Interviewer: The target here is the DUF971 domain-containing protein from a Planctomycetaceae bacterium. Its sequence is: MQSPSNIKVHKQQRVLELIWSPDDISQLPFQYVRQHCRCAVCVDEFTGKQLLDPLTIPADLDLVDVALAGNYAMKFRWSDGHDSGLFTWDHLRQISQNSDHK

Interviewer: The binder is a nanobody, numbered sequentially along the chain rather than by an antibody scheme. It starts as: QVQLQESGGGLVMTGGSLRLSCAVSGRTFSVYLMAWFRQAPGKEREFVSGMLWLVGLTYSADSVKDRFTISRDKTKNTVYLQMNSLKPEDTAVYYCAASSSARWLGIRSPSSYDYWGQGTQVTVSS

Folding the sequences together gives this model.
């Protein structure tokens, strides 16, 4: 469970930059991060089925706020009003590795 | 209980540089936001630069973003403000502030900060 050494938010490009090390940098579009929310509104906690329809995520989705949950996770508040997702460092790492270039 | 100790202020000529330090002690595990504020005589305390401590996400006021850089050293529990290309209008008492709130949106607001240092004077002469 390891946090990024640095995080940058690129609002114009709508990209979250996660710097894991000088040679290990992830650039995740806001829509991509939003799409991978695992909260109970987005994912059925019993079946694991995604409840969030990705087509409903605005193309111009903006990141309104960021918060830390202890030292193990981040929470995001999105311009669509959604703020219930908890993104652990392991989860952010996984979705960074699944994205080959963005 | 979090204690903040600023250092590095002083007198400098226009165009010069200073580096401010803020040593953080006490129950540092509860600190999520760190920021620098400044206050010139007769003016309101204003936000200069701040960060989410753990992950180094930073934000600087437009008036200083090209000249001032906030940074940290996690091993020393210290936050820095590197001030370059100083101008007389940068003259102020500079305060370090810390918050147990982990919410980035309030980074600019003095009311978001629970702990304050005593301040260090920066004077920029012509």
């Amino acid at each position: 469970m390891q946090s990024p050494s640095n995080i940058k938010v690129h609002k114009q490009q709508r990209v979250l930059e996660l710097i894991w090390s000088p040679d290990d940098i992830s650039q995740l579009p806001f829509q991509y991060v939003r799409q991978h929310c695992r909260c109970a509104v987005c994912v059925d906690e019993f079946t694991g089925k995604q409840l969030l329809d990705p087509l409903t995520i605005p193309a111009d989705l903006d990141l309104v706020d960021v918060a830390l949950a202890g030292n193990y996770a981040m929470k995001f508040r999105w311009s669509d009003g959604h703020d219930s997702g908890l993104f652990t460092w392991d989860h952010l790492r996984q979705i960074s590795q699944n994205s080959d270039h963005k | 209980q979090v204690q903040l100790q600023e250092s590095g202020g002083g007198l400098v000529m226009t165009g010069g540089s200073l580096r401010l330090s803020c040593a953080v002690s006490g129950r540092t595990f509860s600190v999520y936001l760190m920021a620098w504020f400044r206050q010139a005589p007769g003016k309101e305390r204003e936000f200069v630069s701040g960060m989410l401590w753990l992950v180094g996400l930073t934000y600087s006021a437009d008036s200083v973003k090209d000249r001032f850089t906030i940074s940290r050293d996690k091993t020393k529990n210290t936050v820095y403000l590197q001030m370059n290309s100083l101008k007389p209008e940068d003259t102020a008492v500079y305060y370090c502030a810390a918050s147990s709130s982990a919410r980035w949106l309030g980074i600019r607001s003095p009311s978001s900060y629970d702990y304050w240092g005593q301040g260090t004077q920066v004077t920029v002469s012509s």

Interviewer: How does the starting design sit?

Designer: First, a caution: every structure and every outcome we discuss is a computer prediction, and no assay stands behind any of it. In the model, CDR2 and CDR3 do most of the work, lying against target strands. From CDR2, V55 pairs backbone to backbone with target I7 and also touches W89, L54 rests on S3, L68 and N71, and L57 covers K8 and V9. From CDR3, A102 pairs with L68 and W104 with V66, both through backbone, while R103 forms a salt bridge with D65 and L105 lies against that same D65. Y32 in CDR1 touches L68, and framework R72 hydrogen-bonds to the backbone of S5.

Interviewer: Take L52->I in CDR2, one greasy side chain for another of equal size. Would this mutant bind the target better or worse than the incumbent?

Designer: Neither; it is predicted to bind about the same, so L52 stays. L52 only grazes target V66 and L68, and I52 settles on L68. Elsewhere the changes run both ways: Y32 gains a side-chain hydrogen bond to the backbone of L68, but A102 loses its contacts with L68 and R103 its salt bridge with D65. My inference is that these gains and losses roughly cancel.

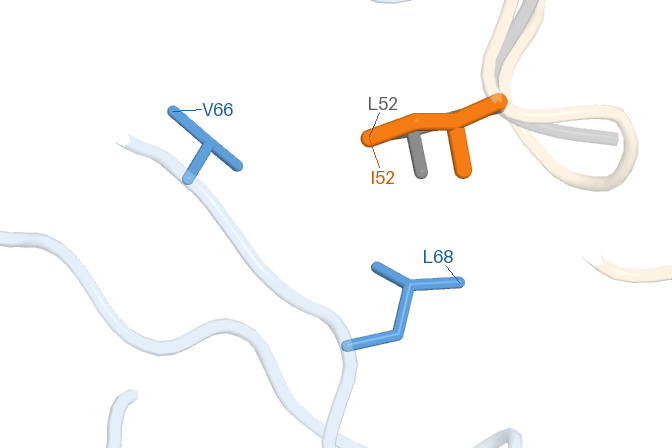
L52->I beside target V66 and L68, with the old side chain in gray, the new one in orange and the target's residues in blue. Each close-up shows one of several predicted models, with close polar atoms joined by dashes; the text counts only contacts that most of the models share.

Interviewer: Now a double mutant: L54->Y in CDR2 with L105->S in CDR3. Is predicted binding increased, decreased or unchanged?

Designer: Decreased, and by a large margin in the prediction, so neither mutation is kept. L54 packs against target S3, L68 and N71, while L105 lies on D65 and bonds to it through its backbone. The model finds no reliable placement for either replacement. Y54 is bulkier and S105 gives up greasy surface, so either could plausibly hurt, but this pair can't say which does.

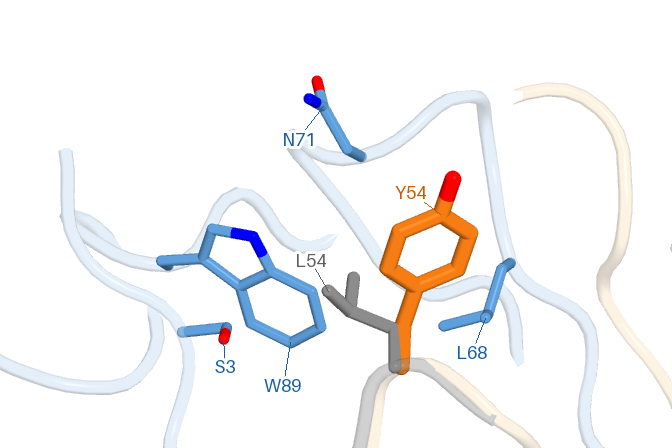
L54->Y, laid onto the earlier design's pose, near target S3, L68, N71 and W89.

Interviewer: A102->V in CDR3 adds a little greasy bulk. Does it improve binding to the target?

Designer: No, the prediction is that it makes binding much worse, and A102 remains. A102 is small, touches target L68 and pairs with it backbone to backbone. V102 has no dependable pose, so there are no new contacts to compare. The likely problem is extra bulk that brings no polar group in return.

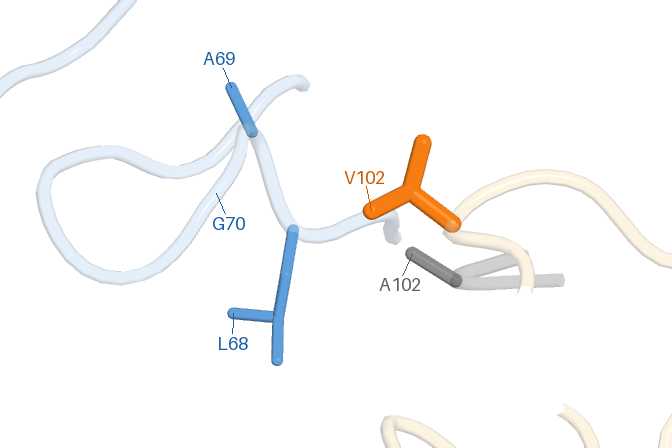
A102->V, laid onto the earlier design's pose, near target L68, A69 and G70.

Interviewer: L54->K, on its own this time, puts a positive charge in CDR2. Up, down or flat?

Designer: Down, far down as modelled; the incumbent keeps L54. The leucine's contacts with target S3, L68 and N71 are replaced by nothing the model can place with confidence. I infer that a charged side chain is a poor substitute for a greasy one against L68.

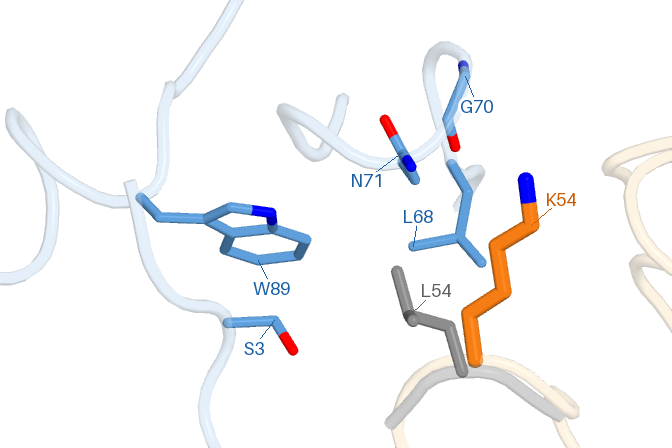
L54->K, laid onto the earlier design's pose, near target S3, L68, G70, N71 and W89.

Interviewer: Next, Y32->F in CDR1 together with V55->L in CDR2. Better or worse than the incumbent?

Designer: Much worse, by prediction, and both mutations are dropped. Y32 touches target L68; V55 pairs with I7 through backbone and packs against I7 and W89. Neither new residue gets a trustworthy pose. F32 loses a hydroxyl and L55 is larger than valine, so there are two candidate causes and no way to separate them here.

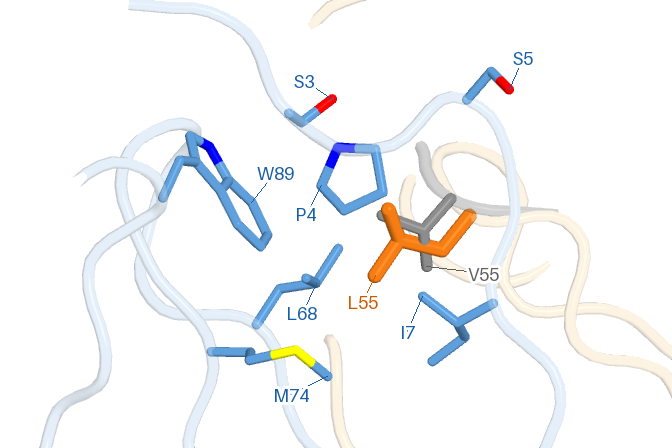
V55->L near target S3, P4, S5, I7, L68, M74 and W89.

Interviewer: L105->N in CDR3 swaps a greasy side chain for a polar one. How would you classify the effect?

Designer: Decreased; the predicted loss is plain, though not among the largest, and L105 stays. L105 packs on target D65 and also hydrogen-bonds to it through its own backbone. No firm pose emerges for N105, so the fate of that bond is unknown. The probable cost is the leucine's greasy surface, which asparagine can't supply.

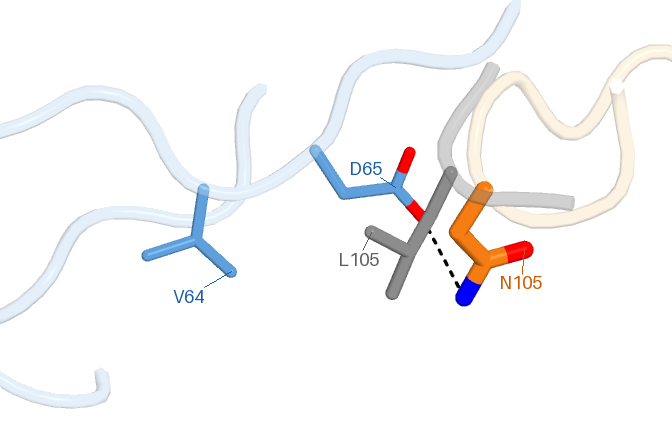
L105->N near target V64 and D65.

Interviewer: L57->Y in CDR2 brings in a large aromatic ring. Does it help?

Designer: No, it is expected to bind far worse, so L57 is retained. The leucine covers target K8 and V9, and the model can't say with any assurance where Y57 goes. Size is the simplest explanation: tyrosine is considerably larger than the leucine that already fits.

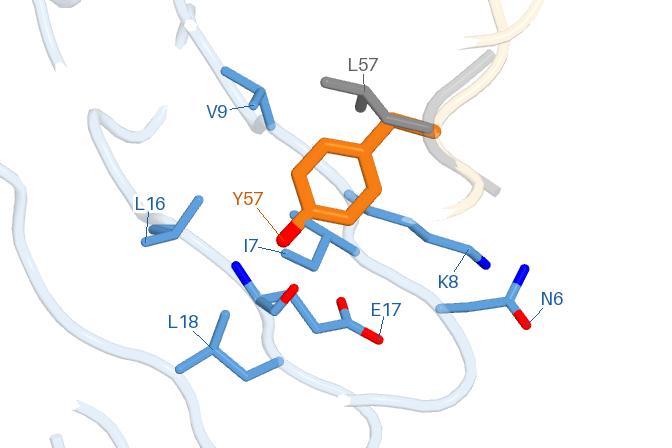
L57->Y, laid onto the earlier design's pose, near target N6, I7, K8, V9, L16, E17 and L18.

Interviewer: And V55->Y, also in CDR2, by itself?

Designer: Down, again by a large predicted margin; V55 is untouched in the incumbent. V55 is compact, packing on target I7 and W89 while its backbone pairs with I7. Y55 has no settled position in the model. I would again suspect size, since tyrosine is much bigger than valine.

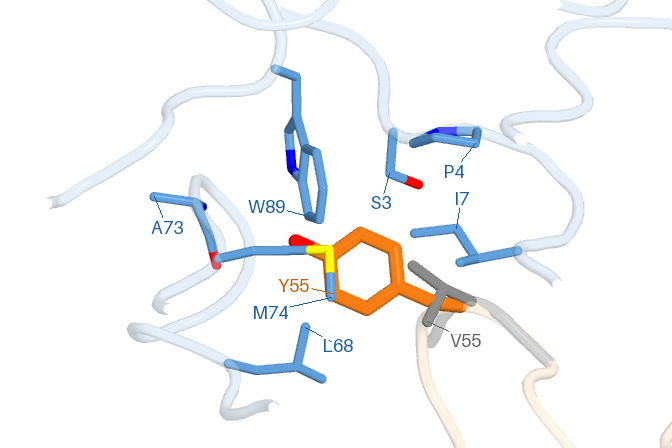
V55->Y, laid onto the earlier design's pose, near target S3, P4, I7, L68, A73, M74 and W89.

Interviewer: Back to CDR3 with A102->Y. Better or worse than the incumbent?

Designer: Far worse in the prediction, and alanine holds its place. A102 sits directly on target L68 and pairs with its backbone, whereas Y102 can't be placed reliably. A big ring probably doesn't fit where a methyl group does.

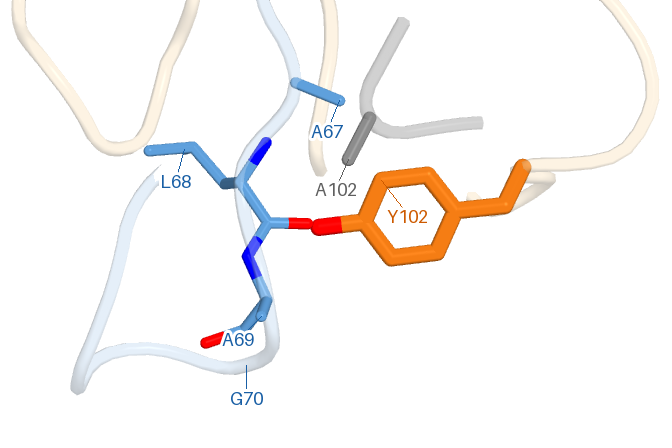
A102->Y, laid onto the earlier design's pose, near target A67, L68, A69 and G70.

Interviewer: Another pair: Y32->L in CDR1 and L54->F in CDR2. Increased, decreased or unchanged?

Designer: Decreased, a plain predicted loss, so Y32 and L54 both stay. Both touch target L68, and L54 also reaches S3 and N71. The model gives neither L32 nor F54 a clear pose. Y32->L removes an aromatic ring and L54->F adds one, and the loss could come from either change or both.

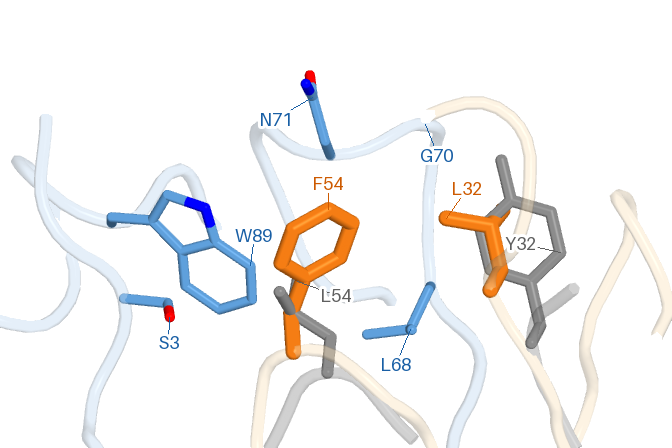
Y32->L and L54->F near target S3, L68, G70, N71 and W89.

Interviewer: A102->Y returns, now joined by W104->H in the same loop. Does the pair improve binding?

Designer: No, binding is predicted to be much worse, and the incumbent is unchanged. A102 contacts target L68, while W104 packs on V66, pairs with its backbone and bonds through its own backbone to D65. Neither replacement has a credible pose. Y102 does serious predicted harm alone, which may be enough to explain this result, so the mutant says little about H104.

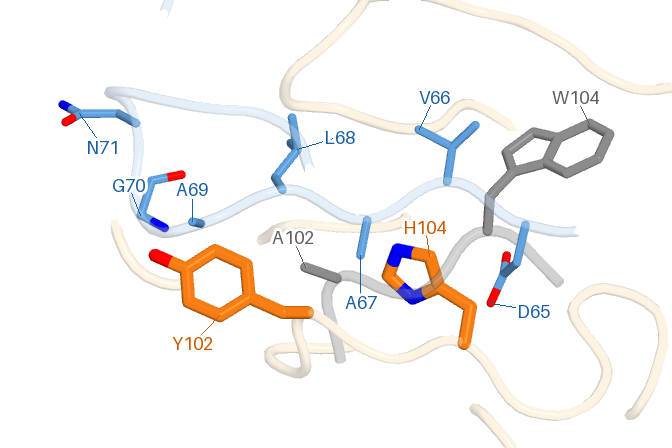
A102->Y and W104->H, laid onto the earlier design's pose, near target D65, V66, A67, L68, A69, G70 and N71.

Interviewer: Y32->Q in CDR1 with V55->S in CDR2 makes both positions more polar or less greasy. Up, down or flat?

Designer: Down, steeply, according to the model; neither mutation is carried forward. Y32 sits on target L68, and V55 on I7 and W89. The replacements have no dependable placement. Both lose greasy surface, which probably matters, but the blame can't be divided between them.

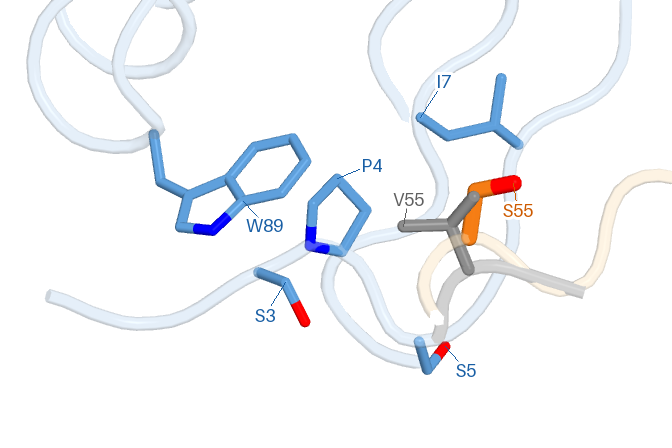
V55->S, laid onto the earlier design's pose, near target S3, P4, S5, I7 and W89.

Interviewer: A102->T in CDR3 is about the size of the valine mutant but carries a hydroxyl. Better or worse than the incumbent?

Designer: Better, by prediction, so T102 joins the incumbent. It keeps everything A102 does, the packing on target L68 and the backbone pairing with it, and adds a side-chain hydrogen bond to the backbone of L68. Valine is nearly the same shape but has no hydroxyl, so that extra bond is the likely reason threonine succeeds.

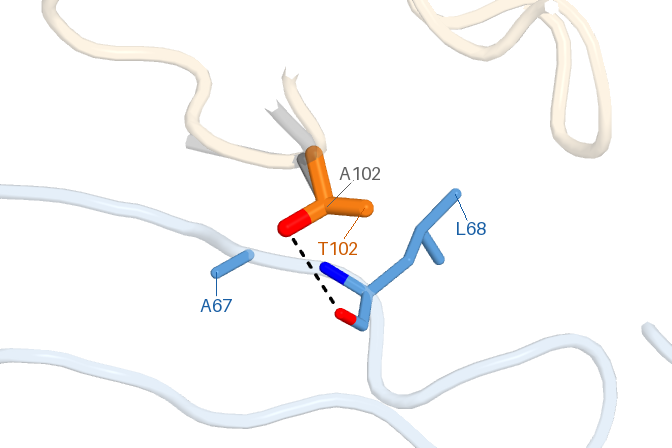
A102->T near target A67 and L68.

Interviewer: With T102 in place, W104->F in CDR3 trades one aromatic for a smaller one. What is the effect?

Designer: Increased, as predicted, and F104 enters the incumbent alongside T102. The contacts don't explain it, though. Like the tryptophan, F104 packs on target V66, pairs with its backbone and bonds through its own backbone to D65. What we can say is that a smaller aromatic is tolerated here.

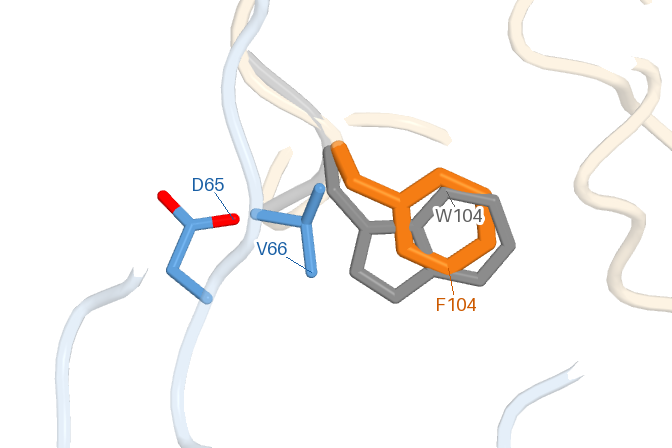
W104->F near target D65 and V66.

Interviewer: Now L33->N in CDR1 together with F104->W, which restores the original tryptophan. Does this double mutant improve binding?

Designer: Yes, the prediction favors it, and the incumbent now carries N33, T102 and W104. W104 packs on target V9 and D65 as well as V66 and keeps its backbone bonds, while Y32 lets go of L68. Position 33 has no steady target contact before or after. Yet restoring W104 merely returns to the design that F104 had beaten, so N33 is the only difference from that earlier design. That points to N33 as the source of the gain on this background, by a route the contacts don't reveal.

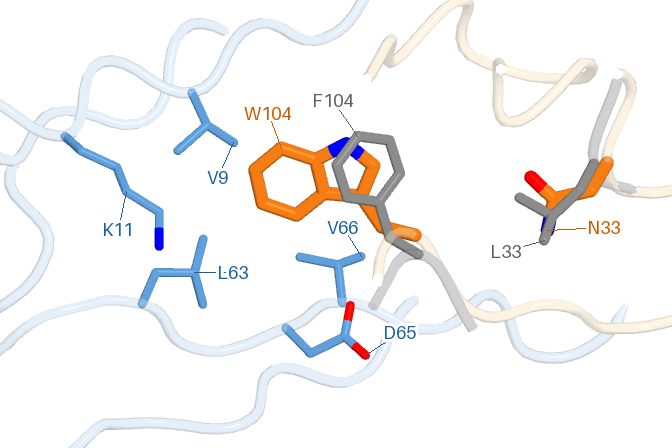
L33->N and F104->W near target V9, K11, L63, D65 and V66.

Interviewer: Finally W104->M, greasy and flexible but not aromatic. Up, down or flat?

Designer: Down, with a large predicted loss, so W104 stays. M104 retains the backbone bonds to target D65 and V66 and still packs on V66, but side-chain packing on V9 and D65 is gone. L52 also loses L68, and L57 loses K8. The broad aromatic ring seems to be what methionine can't replace.

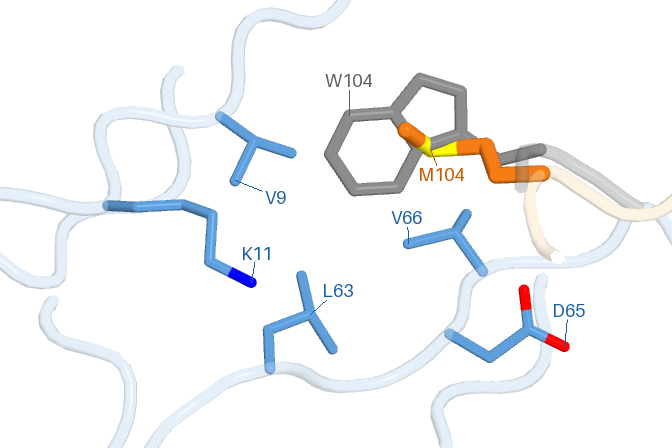
W104->M near target V9, K11, L63, D65 and V66.

Interviewer: So which design comes out on top?

Designer: The incumbent with N33 and T102, and with tryptophan at 104 as at the start. It is predicted to bind far better than the starting design, though whether it binds at all is unknown. Its sequence is: QVQLQESGGGLVMTGGSLRLSCAVSGRTFSVYNMAWFRQAPGKEREFVSGMLWLVGLTYSADSVKDRFTISRDKTKNTVYLQMNSLKPEDTAVYYCAASSSTRWLGIRSPSSYDYWGQGTQVTVSS

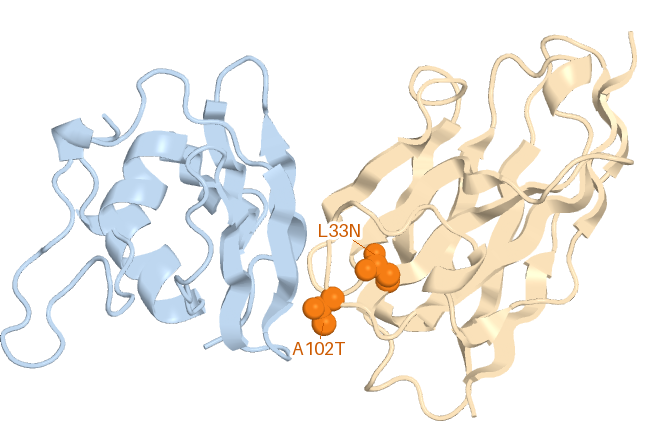
The whole final complex, with the target in pale blue, the binder in pale orange, and the side chains that differ from the start, N33 and T102, as orange spheres.

Interviewer: What does this target want from a binder?

Designer: The predictions favor a mostly greasy CDR2 surface and a CDR3 that pairs with the target's strand at D65 to L68. At 102, facing L68, they favor a small side chain with a hydroxyl: threonine beats alanine, while valine and tyrosine both fail. At 104, over V66, they favor an aromatic. Tryptophan and phenylalanine both serve, methionine does not, and histidine is tested only beside the harmful Y102.

In CDR2, keep leucine at 54, against S3, L68 and N71. Lysine there is clearly disfavored; tyrosine and phenylalanine fail only in company. Keep valine at 55, against I7 and W89, and leucine at 57, against I7, K8 and V9, since tyrosine fails alone at both. Leucine and serine at 55 also do badly, but each with a change at Y32. Position 52 is more forgiving, taking leucine or isoleucine.

At 105, leucine on D65 looks better than asparagine. Y32 is best left alone for now, because it is never changed by itself. R103 and R72 are never mutated, but their contacts argue for keeping them: R103 has its salt bridge with D65, although target R77, also positive, is close by, and R72 holds the backbone of S5. Position 33 is a reminder that a residue without steady target contact can still matter, with asparagine favored over leucine there. Above all, avoid extra bulk at 55, 57 and 102, and avoid putting a positive charge at 54.